# Interface edits in a minibinder against 5-carboxymethyl-2-hydroxymuconate isomerase

The target is bacterial 5-carboxymethyl-2-hydroxymuconate isomerase.

Target sequence: MPNVTIYIPMEQMPCDQRLAELSSDCTKLCTRVLAAELDNVHVIFVDVRHGRGHPVFAEVQYRLETFRTPEVMNRFMEALEDAIARCTGLTARIRCFGYGASNIHARS

Starting minibinder: GPEELLARIEREFEEALAAARAASKEEAERIVARFRQYLLDAFFGPPGHLIDLLLPDGTPGEEVYMRHVERVRSLAREVERMN

Backbone model:
């Protein structure tokens, strides 16, 4: 963690070059704003059929840390929204779900 | 200037470190969170966004910022281990 999953309508999926840029931007946000170790950052893009709501949905799972305050998370979400808009031209809904270390079971 | 700000950030970290080690776990957590916010404001805030500059010795501001981020992470782990 953090795990960044971005659901994008398949008809509006950006080209590989734009996705590589967005992946890089998301990774920088995780390391610079969330203070994540690079090796723990995962970013994936998922083709979806849009049903209702904002065209893009970004789901972030992260470990709760004392240095990940509500203000830090707000800054992260704002920057992520901007990065998605730059890449896709679409408005994203963003939800970050924090987990205490005792509630995370992880391998590799 | 940048040298004075960097020196102040260093002093603020040293004070936070000492205070956290002398506090209850709950107080230490608040101290870490407060310094983290201070660090973010100091590097990303006005007037010049220190994060985007080369410092007087030629070091990128981002590199210095990330060094402090690592120090905060280390302190947070120490606080996590407190009784």

All structures here are models, and each verdict on whether an edit tightens, loosens or maintains binding comes from computation, not measurement.

## Contacts along helices 2 and 3

The first mutant, Y65H, is predicted to weaken binding greatly relative to the starting design, which serves as the template, the best design so far. Binder Y65, on helix 3, lies against target R32 and hydrogen-bonds to its backbone. With histidine, the binder cannot be placed reliably. In this sequence context, the smaller ring may be unable to maintain those contacts.

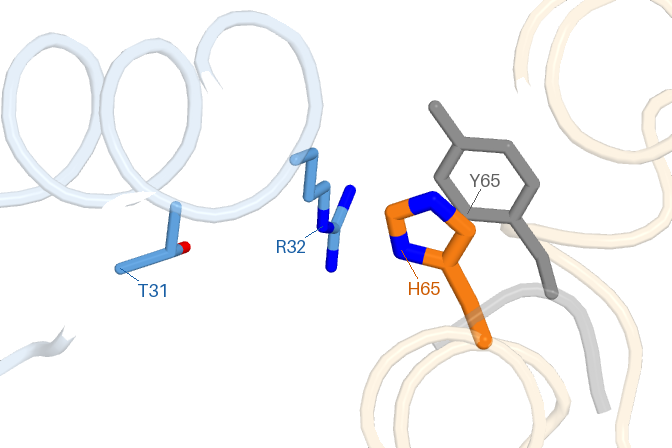
Y65H beside target T31 and R32, with the old side chain gray, the new one orange and target residues blue. These views use one predicted model apiece and draw its polar contacts as dashes; a bond that most other predictions lack is treated as absent in the text.

On helix 2, L40K is far inferior by the score. The leucine rests against target V72 and R75, whereas the lysine mutant has no dependable binding mode. A positive charge probably suits neither the nonpolar valine nor the like-charged arginine.

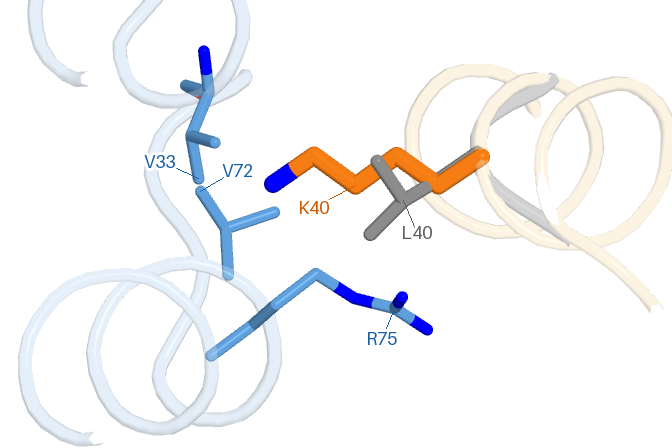
L40K laid onto the template's pose, with target V33, V72 and R75.

R73W is predicted to be very harmful. Binder R73, on helix 3, hydrogen-bonds to the backbone of target A35, touches target F67 and forms a salt bridge with target E37. The mutant's docking is uncertain, plausibly because a rigid, neutral indole cannot reproduce arginine's reach and charge.

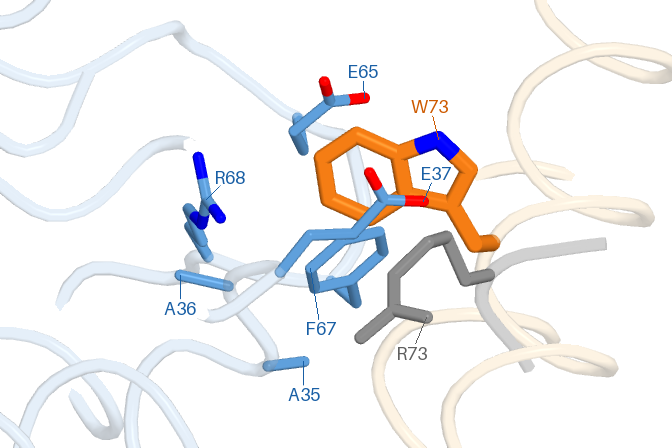
R73W among target A35, A36, E37, E65, F67 and R68.

E62Q, also on helix 3, is predicted to weaken binding sharply. Binder E62 lies along target R32 and forms a salt bridge with it. Glutamine has almost the same shape but yields no convincing complex, which suggests that the charge matters.

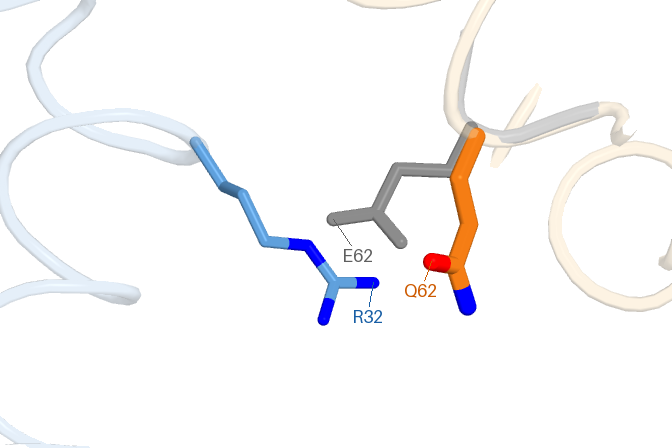
E62Q superimposed on the template's pose, beside target R32.

Reversing that charge with E62R gives a mutant far inferior to the template by the score. Again no trustworthy pose emerges, consistent with attraction to target R32 turning into repulsion. The starting design remains the template.

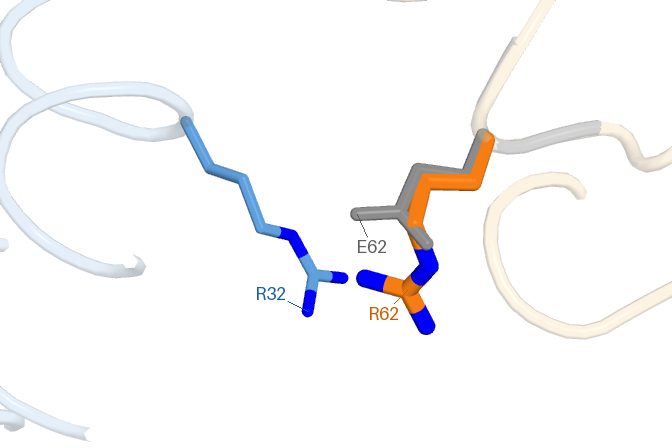
E62R superimposed on the template's pose, beside target R32.

## The middle of helix 2

Q37E is predicted to strengthen binding. Binder Q37 touches only target E71; the glutamate keeps that contact and also meets target T69, forming a hydrogen bond. Elsewhere, binder F44 gains contact with target R32. These additions may outweigh the cost of placing an acid near target E71. This mutant becomes the template.

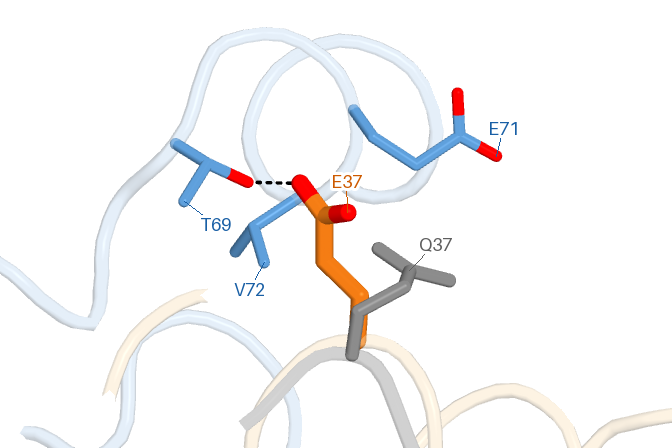
Q37E with target T69, E71 and V72.

The neighboring edit, R36Y, is predicted to be very helpful. In the template, binder R36 hydrogen-bonds to the backbone of target R32 and V33 and leans on target F67. Tyrosine preserves all of this and adds contacts with target A35 and V72. Binder V32 also gains contact with target T66, and binder R73 with target E37. The ring probably fills this largely nonpolar site better while its hydroxyl satisfies the backbone. R36Y joins Q37E in the template.

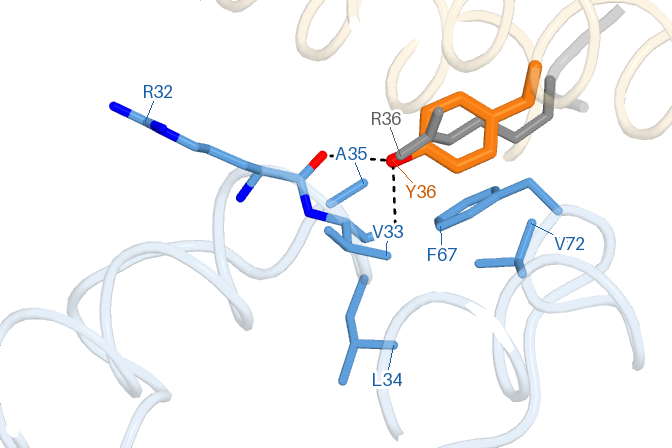
R36Y among target R32, V33, L34, A35, F67 and V72.

## The binder loop and the surface around target R32 and R75

H49N is predicted to be harmless, with no clear benefit. Neither histidine nor asparagine at this loop position holds a lasting contact with the target. Binder I51 comes to touch target R32 and binder D52 forms a salt bridge with it, but without evident effect, and the edit is not kept.

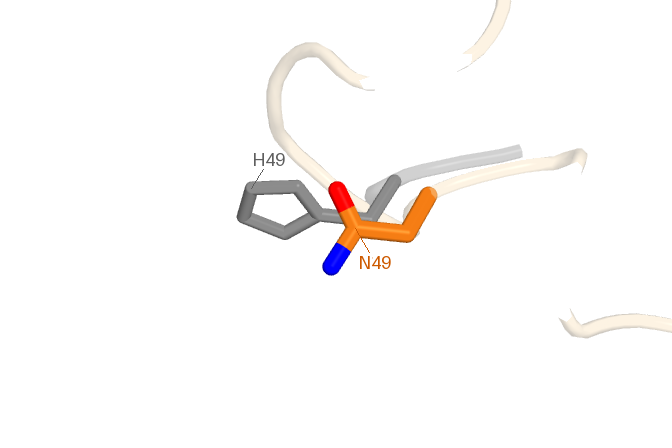
H49N, with no target residue near enough to be drawn.

With Y65D, predicted binding weakens severely. Aspartate loses both the tyrosine's packing against target R32 and its backbone hydrogen bond, presumably because it is too short. The binder shifts, and its E62 loses the salt bridge to target R32. In the new pose, binder V32 meets target F67, and the backbone at binder L40 and G45 hydrogen-bonds to target R75, but these contacts do not compensate.

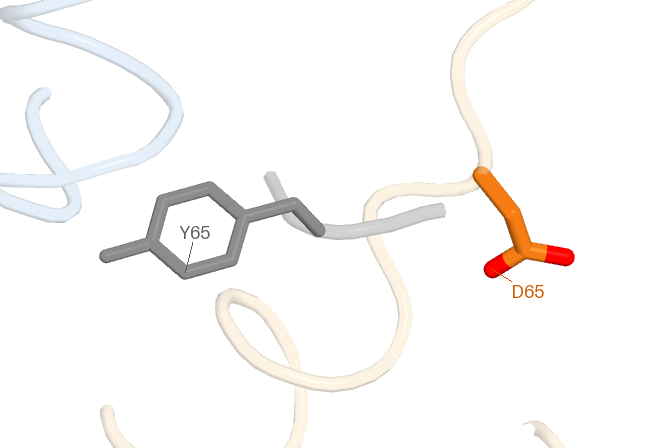
Y65D with the old binder laid onto the new pose and no target residue near enough to be drawn.

L40D is far inferior by the score. Where leucine sits against target V72 and R75, aspartate leaves the binder without a credible placement. An acid could in principle pair with the arginine, so the poor results with both charges suggest that this position needs nonpolar surface.

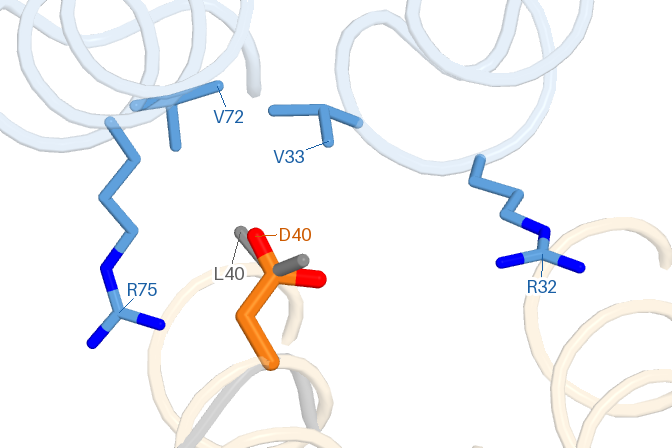
L40D laid onto the template's pose, with target R32, V33, V72 and R75.

One helical turn along, F44E leaves predicted binding about the same. The phenylalanine's contact with target R32 gives way to a salt bridge with target R75. Binder I51 and D52 engage target R32, while binder L40 loses target V72 and binder R77 approaches the like-charged target R63. Gains and losses may cancel, and the template keeps F44.

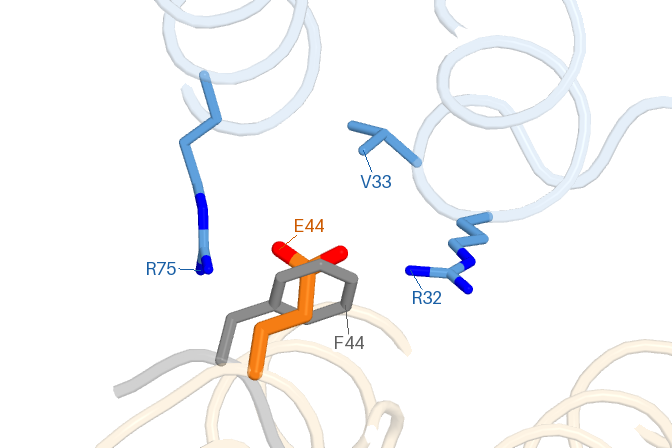
F44E with target R32, V33 and R75.

The E37H mutant is level with the template by the score. Like the glutamate, histidine hydrogen-bonds to target T69 and touches both T69 and E71, suggesting that these contacts matter more than a negative charge. Binder I51 and D52 again engage target R32, and binder L40 again loses target V72. The edit is not carried forward.

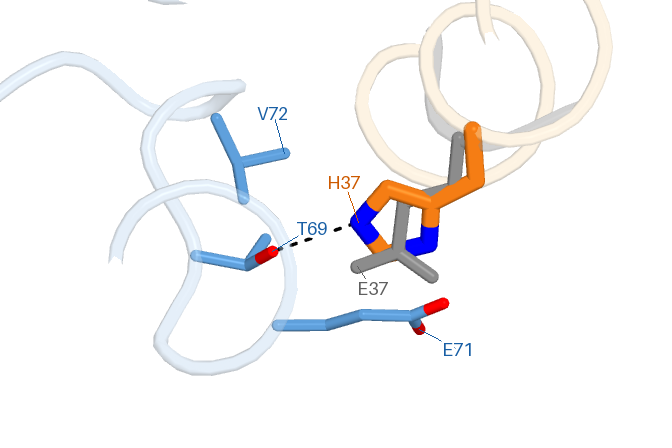
E37H with target T69, E71 and V72.

Y65H, now made on the template carrying Q37E and R36Y, is predicted to strengthen binding. Histidine retains the tyrosine's packing and backbone hydrogen bond at target R32, and binder L40 and F44 both gain contact with target V33. The same edit is predicted to be very harmful in the starting design, so context matters. Perhaps a better-anchored helix 2 lets the binder settle around the smaller ring, although the roles of the two earlier edits cannot be separated. Y65H enters the template.

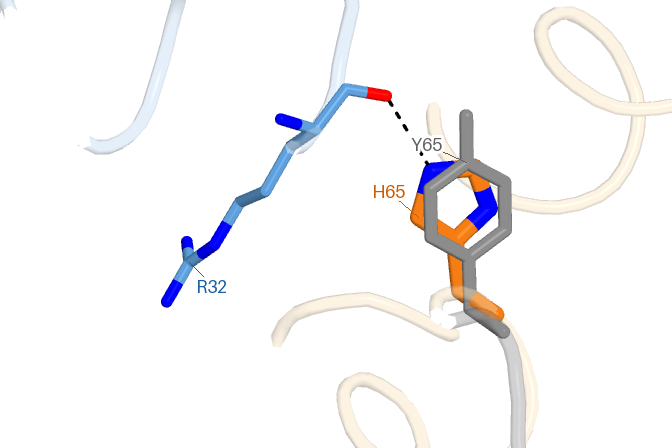
Y65H beside target R32.

L40Y is predicted to be very harmful. Leucine now touches target V33, V72 and R75, whereas tyrosine keeps only R75. Binder F44 also loses target V33, and binder H65 loses its hydrogen bond to the backbone of target R32. The bulky, polar-tipped ring probably fits poorly by the two valines and disturbs its neighbors.

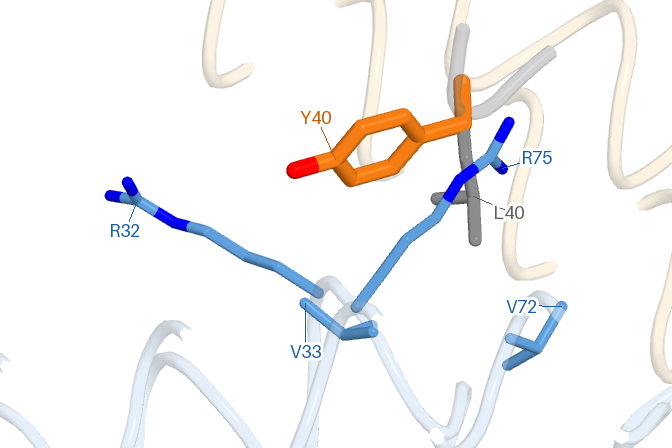
L40Y with target R32, V33, V72 and R75.

## The end of helix 3

R77H makes no clear difference to predicted binding and is not adopted. Neither side chain engages the target consistently. The salt bridge between binder E80 and target R63 disappears, which suggests that it contributes little.

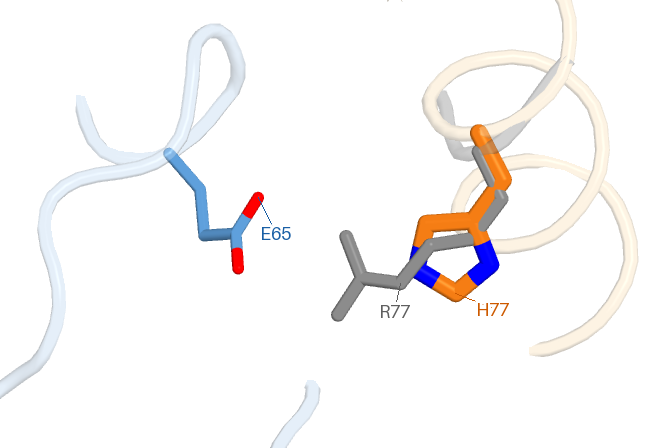
R77H near target E65.

In the terminal loop, M82R is predicted to be harmless but no better than the template. Methionine and arginine both lack a stable target contact, and binder E80 again loses its pairing with target R63 at no apparent cost. The template keeps M82.

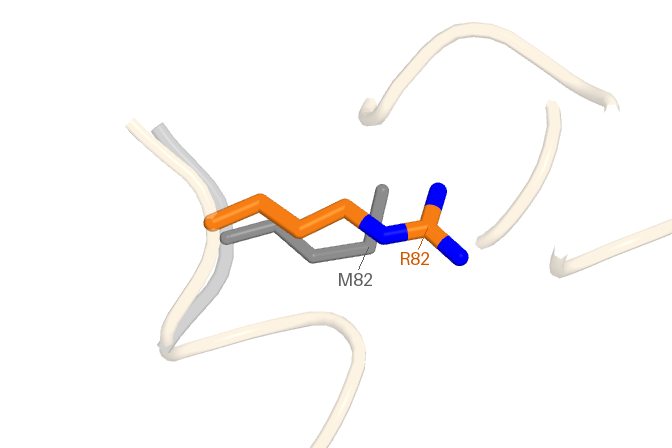
M82R, with no target residue near enough to be drawn.

## The whole interface

The best design carries R36Y, Q37E and Y65H. It is far superior to the starting design by the score, and its interface is modelled with confidence.

Final sequence: GPEELLARIEREFEEALAAARAASKEEAERIVARFYEYLLDAFFGPPGHLIDLLLPDGTPGEEVHMRHVERVRSLAREVERMN

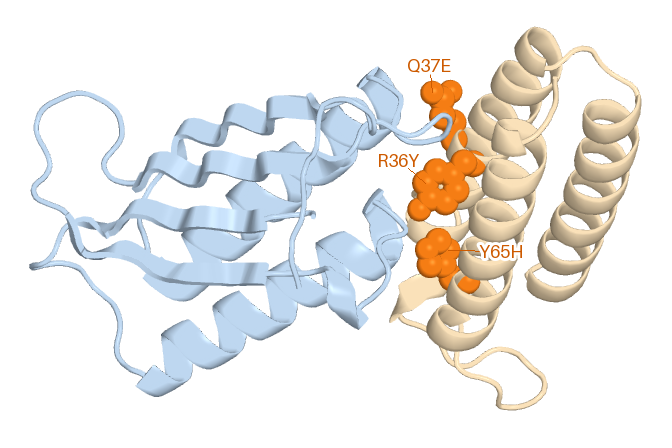
The final complex, with the target pale blue, the binder pale orange and the side chains changed by R36Y, Q37E and Y65H as orange spheres.

On helix 2, the predictions favor tyrosine at position 36, hydrogen-bonding to the backbone of target R32 and V33 while covering target A35, F67 and V72. Position 37 is best served by a hydrogen-bond partner for target T69, either glutamate or histidine. At position 40 they favor leucine against target V33, V72 and R75, and disfavor lysine, aspartate and tyrosine.

On helix 3, they favor glutamate at position 62 to pair with target R32, and arginine at position 73 to reach target E37 and the backbone of target A35. Edits that remove either charge are best avoided. Position 65 appears to need a ring that can hydrogen-bond to the backbone of target R32, with histidine preferred to tyrosine only alongside the edited helix 2; a short acid is disfavored. Binder positions 44, 49, 77 and 82 each tolerate the one edit tried, with no predicted gain.